The target was the ribonuclease P protein component of Shewanella amazonensis.

Target sequence: MTSYTFTRELRLLTPAQFQAVFTNPVKASSAEITLLATPNTQEHPRVGLTVPKKQVKRAHDRNRVKRVIRESFRMHQHDLPSLDIVVLVRKGVMDLENPELHKLVDKLWRKLSRRFNG

Starting binder: DTLLERLKRRAKMRILFAMGFAGPEMKRIFQRYLRQLKRPGVTDKQAERLARLARERLKVLVPKDFPGFSVEELVDQLNALADARPGDDGDND

Backbone model:
């Protein structure tokens, strides 16, 4: 049975992991969100994500954005290449309702996969 | 988690990001900054200074590589990444 749970192993947590992504990333972006990615050796993708308190003041709003993006990621975890991915969000991401945000992020995972494979 | 440790993580994150888009000479300078942050006795002021130097590099990068992001937005994002810790998935303010 294939699991789609968002486990701790799917998260980027350390400065060394972020350094690897930042060295020469493959990029995929929209007006609201930029993905930076680099290949890893983990046999699965990983994601680093936060929403800045200075840009999004209410915790409920930050948690909504994080939840939608993480849910999208966990549903693509078996389709994405083995990439370490950093998600950068702009303040305008808050203007997107959940279906719009989910659709945007789904498109960005596919765009990232195409750019990595191409 | 002390103020100094927080300042060091933020400085390190900003340096690592800027270094990834820097040429070889600037990468060597940033590697030196990372070593300075690791030394015993580094102060709040030294960590803040190193963070400011990396921010100046980001001012060049943002117009070129990150259209639509302001330097402030990028720094806020990098600070948020630096502040995140294990078990810090939910913001329940």
């Amino acid at each position: 049975m294939t699991s789609y749970t968002f486990t701790r192993e799917l998260r980027l947590l350390t400065p060394a992991q972020f350094q690897a992504v930042f060295t020469n990333p493959v990029k995929a972006s929209s007006a609201e969100i930029t993905l930076l990615a680099t290949p890893n050796t983990q046999e699965h993708p990983r994601v680093g994500l936060t929403v800045p308190k200075k840009q999004v003041k209410r915790a409920h709003d930050r948690n909504r954005v994080k939840r939608v993006i993480r849910e999208s990621f966990r549903m693509h975890q078996h389709d994405l290449p083995s990439l370490d991915i950093v998600v950068l969000v702009r303040k305008g991401v808050m203007d997107l309702e959940n279906p719009e945000l989910h659709k945007l992020v789904d498109k960005l995972w596919r765009k990232l996969s195409r750019r990595f494979n191409g | 988690d002390t103020l100094l440790e927080r300042l060091k993580r933020r400085a390190k994150m900003r340096i690592l990001f800027a270094m990834g888009f820097a040429g070889p000479e600037m990468k060597r300078i940033f590697q030196r900054y990372l070593r300075q942050l690791k030394r015993p006795g580094v102060t709040d002021k030294q960590a803040e200074r190193l963070a400011r130097l990396a921010r100046e590099r980001l001012k060049v990068l943002v117009p070129k590589d990150f259209p639509g992001f302001s330097v402030e937005e990028l720094v806020d994002q990098l600070n948020a990444l630096a502040d995140a810790r294990p078990g810090d998935d939910g913001d329940n303010d």

All structures and binding effects here were computed, not measured, and may be mistaken.

The first mutant combined L16V and G20A in the binder's first helix, where L16 rested against target Q19 and G20 grazed target F22 and T23. In this binder, the pair was predicted to reduce binding sharply. V16 still reached Q19, but binder Q77 lost its hydrogen bond to the backbone of target T50. Valine suits helices less well than leucine and may have disturbed the fit, though the swaps were not separated. The starting design remained the incumbent, the best so far.

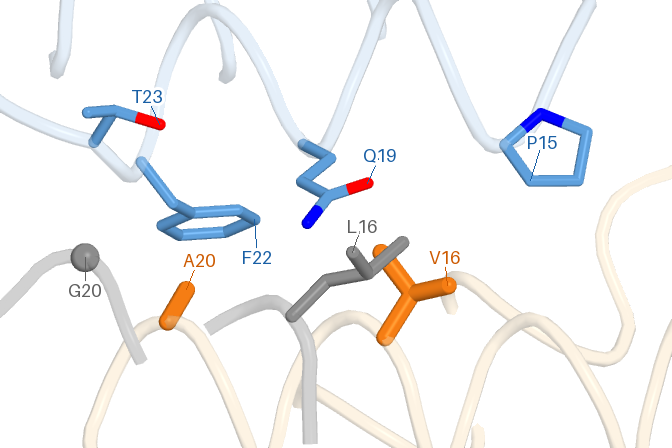
L16V and G20A near target P15, Q19, F22 and T23, with old side chains gray, new ones orange and target residues blue. The close-ups each come from a single predicted structure, whose polar contacts are dashed; a bond that most other predictions lack is treated as absent in the text.

Next came F21M with D91E. Binder F21 lay against target P25, while D91, in the binder's tail, formed a salt bridge with target R62. There was reason to expect much weaker binding. The mutant could not be placed reliably on the target. Losing a rigid aromatic ring or lengthening the acid could each have been responsible.

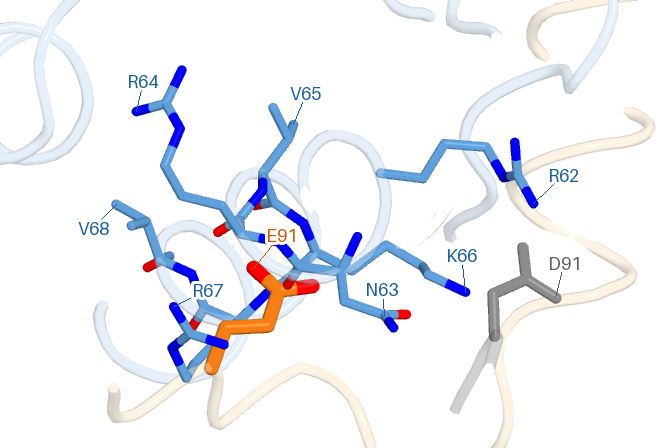
D91E overlaid on the incumbent's pose, beside target R62 through V68.

L74I altered a residue in the binder's fourth helix that only brushed target L88. The L74I form was predicted to grip the target more tightly, and it became the incumbent. Isoleucine made the same marginal contact, so the contacts did not explain the gain.

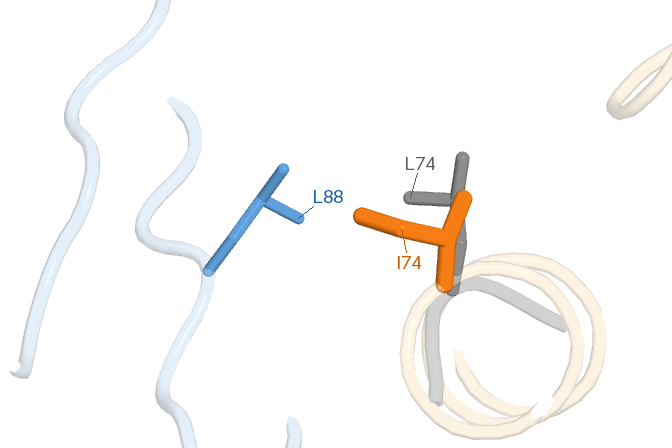
L74I beside target L88.

D88N removed a charge from the binder's tail, where D88 just reached target R70. The predicted verdict was a badly impaired binder. N88 found no lasting partner, binder D91 lost a salt bridge to target K66, and binder F17 and F66 let go of target L88 and T34, respectively. The acid may have helped hold the tail near this positively charged surface.

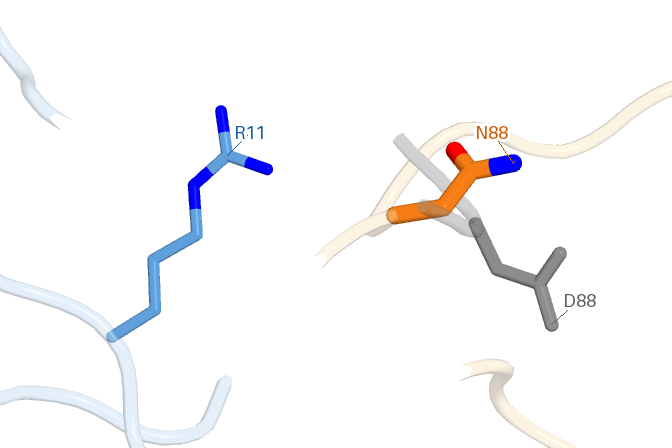
D88N with target R11.

G68W replaced a binder loop glycine whose backbone hydrogen-bonded to target R90. Binding was expected to be far weaker than the incumbent's. No dependable arrangement of the complex emerged, plausibly because the loop had no room for tryptophan's large double ring.

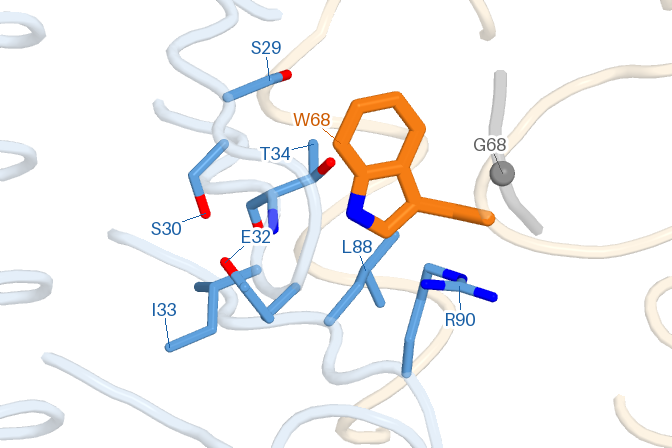
G68W overlaid on the incumbent's pose, near target S30, E32, T34 and R90.

L81I changed a fourth-helix leucine nestled among target F18, F22, T50 and V86. With this swap, the predicted affinity fell. I81 kept F18 and T50 but lost the other two. Isoleucine branches closer to the backbone than leucine, so it probably filled this largely hydrophobic patch less well despite being the same size.

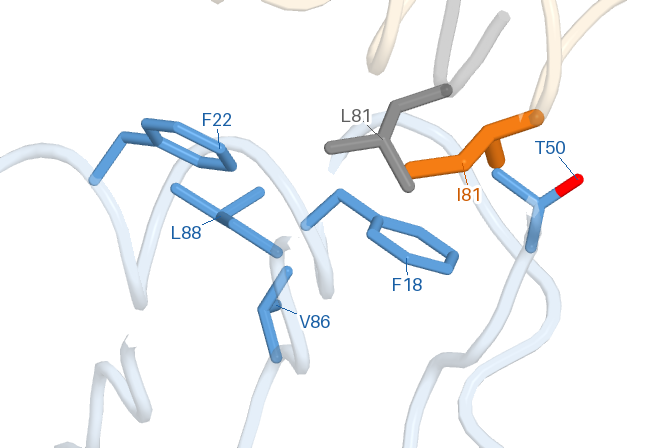
L81I among target F18, F22, T50, V86 and L88.

M13A and D76E were tried together. Binder M13 covered target F18, Q19 and F22, while binder D76 touched target P52 and K54 and hydrogen-bonded to Q55. In this binder, the pair reduced predicted binding. E76 traded its Q55 contact for a salt bridge to K54, and A13 only skimmed Q19 and F22. Lost methionine packing seemed the likelier cost, though the longer acid may have contributed.

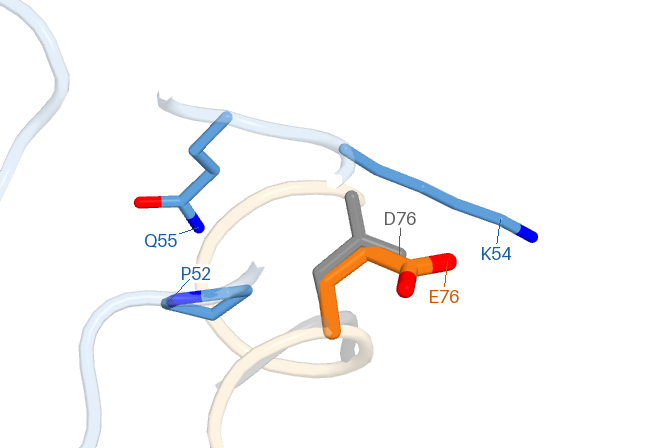
D76E beside target P52, K54 and Q55.

P86E put an acid in place of a binder loop proline that leaned on target L13. There was reason to expect this to weaken binding greatly. E86 had no stable contact, and the binder shifted, its M13 and F17 both leaving target F22. Proline's rigid, nonpolar ring probably both shaped the loop and suited the leucine opposite.

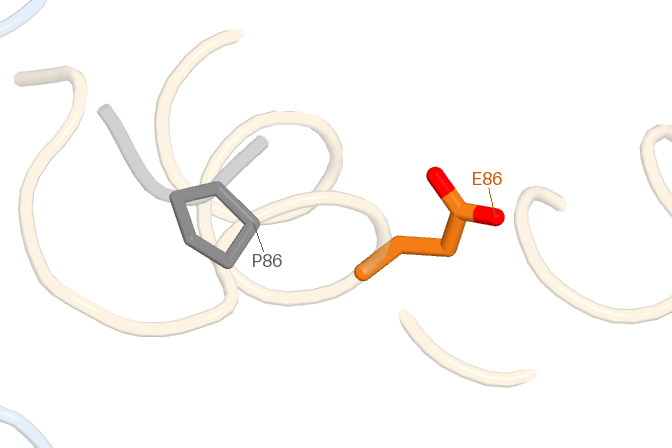
P86E with the old binder overlaid on the new pose and no target residue close enough to draw.

R9K and F21W both fell in the first helix, where R9 grazed target P15 and F21 now contacted target P25 and L36. This form was predicted to grip the target far less tightly. Its position on the target was too uncertain to assign contacts. Tryptophan may have been too bulky for the phenylalanine's site, but the lysine could not be ruled out.

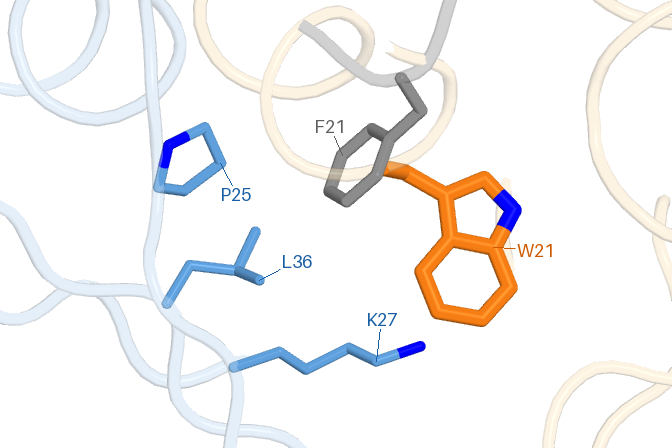
F21W overlaid on the incumbent's pose, near target P25, K27 and L36.

Another mutant joined L16P to D89Q. Binder L16 touched target Q19, while binder D89 made a salt bridge to target R11 and a backbone hydrogen bond to target R70. The computed verdict was severe impairment, with no trustworthy placement of the binder. Either swap could have done it, since proline disrupts helices and neutral glutamine cannot form a salt bridge.

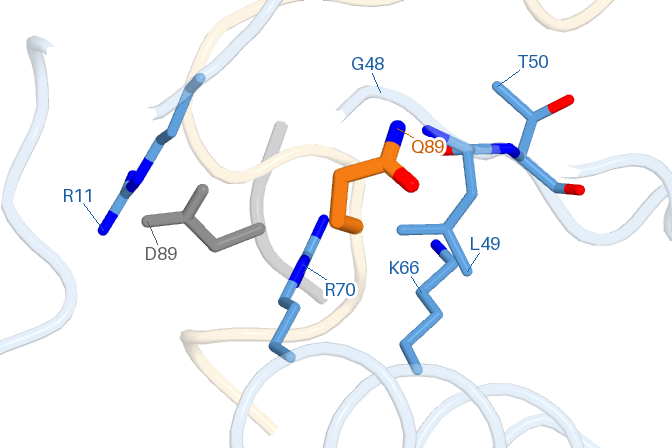
D89Q overlaid on the incumbent's pose, near target R11, K66 and R70.

F69Y came with L81G. Binder F69 sat against target T34, L88, V89 and R90, and binder L81 against target F18, F22, T50 and V86. Expected binding was much weaker than the incumbent's. Y69 retained only L88 and V89, while G81 merely brushed target L13. Removing the leucine probably emptied a hydrophobic site, and tyrosine's hydroxyl may have added to the cost.

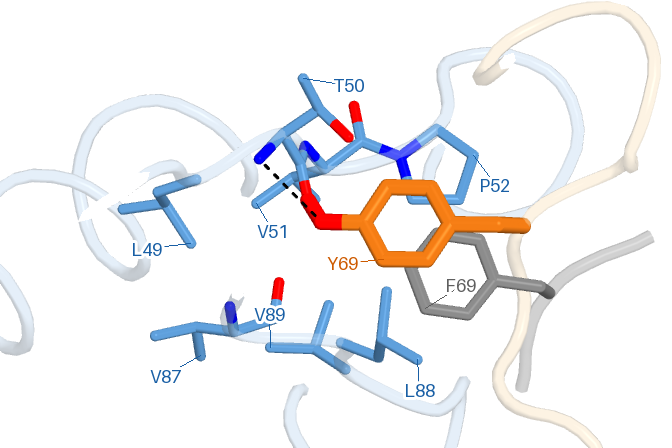
F69Y near target T50, P52, L88 and V89, with the old binder overlaid on the new pose.

G20A was then paired with D76A. Binder G20 lightly touched target F22, T23 and P25, while binder D76 met target P52, K54 and Q55. With these swaps, predicted affinity rose, and the mutant, still carrying L74I, became the incumbent. A20 settled against P25, A76 kept only P52, and binder E73 gained a hydrogen bond to the backbone of target K91, although the tail lost some hydrogen bonds. Alanine favors helices and offers a small nonpolar face to each proline, which may explain the gain, but neither swap could be credited alone.

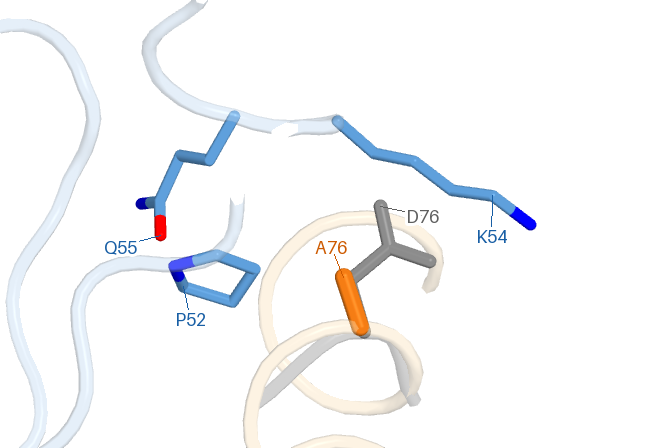
D76A beside target P52, K54 and Q55.

N92D added a charge to the tail, where N92 had faint contact with target T50 and K66. In this binder, the swap left predicted binding about unchanged, and it was not kept. D92 nevertheless formed salt bridges with target R62 and K66. On a flexible tail, such pairs may barely repay the cost of shedding water and losing mobility.

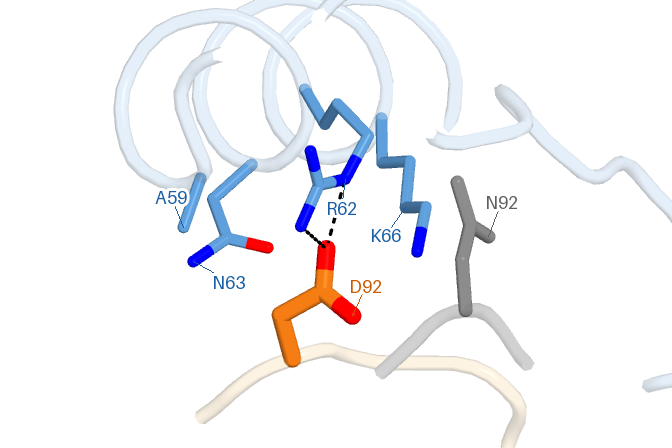
N92D near target A59, R62, N63 and K66, with the old binder overlaid on the new pose.

L16S and A80I altered two helices, with L16 facing target Q19 and A80 tucked against target T50 and P52. There was reason to expect far weaker binding. The complex had no well-defined geometry. Isoleucine may have crowded a site suited to alanine, or serine may have given up useful packing and helix stability.

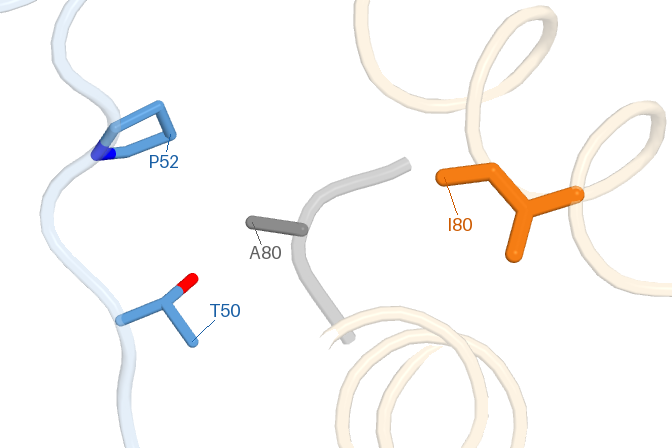
A80I overlaid on the incumbent's pose, beside target T50 and P52.

G68N revisited the glycine whose backbone bonded to target R90. This form was predicted to grip about as tightly, so the incumbent stayed. N68 preserved that bond, touched target A31 and hydrogen-bonded to the backbone of target S30. The loop apparently accommodated a modest side chain without profiting from it.

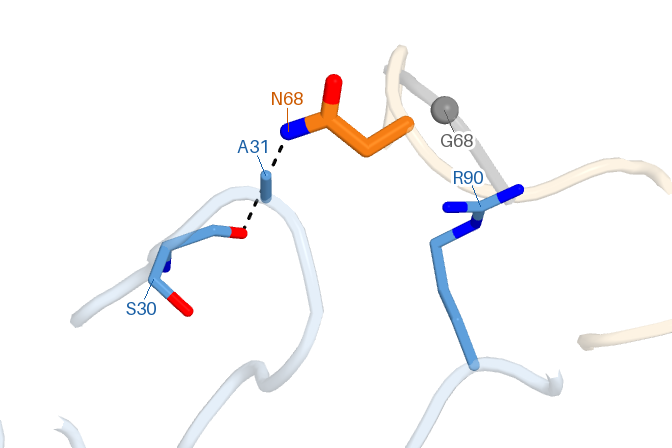
G68N beside target S30, A31 and R90.

D91L and N92V made two tail positions hydrophobic. Both by now only grazed target K66, with N92 also near target T50. The predicted verdict was an equivalent binder, and the incumbent stood. L91 lay against target F6 and R70, while V92 had no consistent partner, suggesting that these positions contributed little in this design.

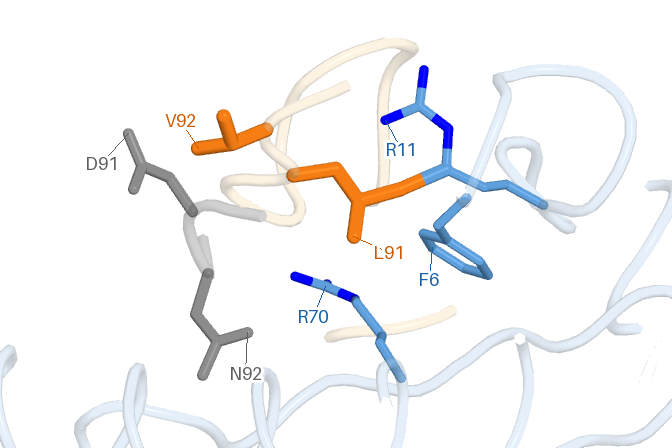
D91L and N92V near target F6, R11 and R70, with the old binder overlaid on the new pose.

The best design of the series carried G20A, L74I and D76A, and was predicted to bind far better than the start.

Final binder: DTLLERLKRRAKMRILFAMAFAGPEMKRIFQRYLRQLKRPGVTDKQAERLARLARERLKVLVPKDFPGFSVEEIVAQLNALADARPGDDGDND

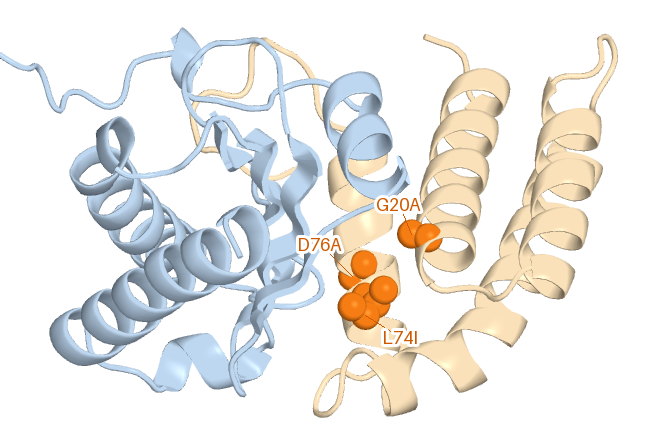
The final complex, with the target pale blue, the binder pale orange and the side chains changed by G20A, L74I and D76A as orange spheres.

Overall, the predictions favored closely fitted nonpolar side chains. Binder M13, F17, L78 and L81 covered the target's F18 and F22 patch, while phenylalanines at binder 21, 66 and 69 spanned target P25, T34, L36 and L88. Leucine was preferred at binder 81 and isoleucine at 74, and alanines at 20, 76 and 80 sat well against target P25 and P52. Hydrogen bonds tied binder Q77, E73 and the backbone of G68 to target V89 through K91. In the binder's tail, proline at 86 and an acid at 88 were worth keeping, whereas 91 and 92 tolerated change in the final design.

The predictions disfavored great bulk at binder 68. With less certainty, because those swaps came in pairs, they also argued against trimming binder M13 or L81, enlarging A80, or replacing L16 or F21.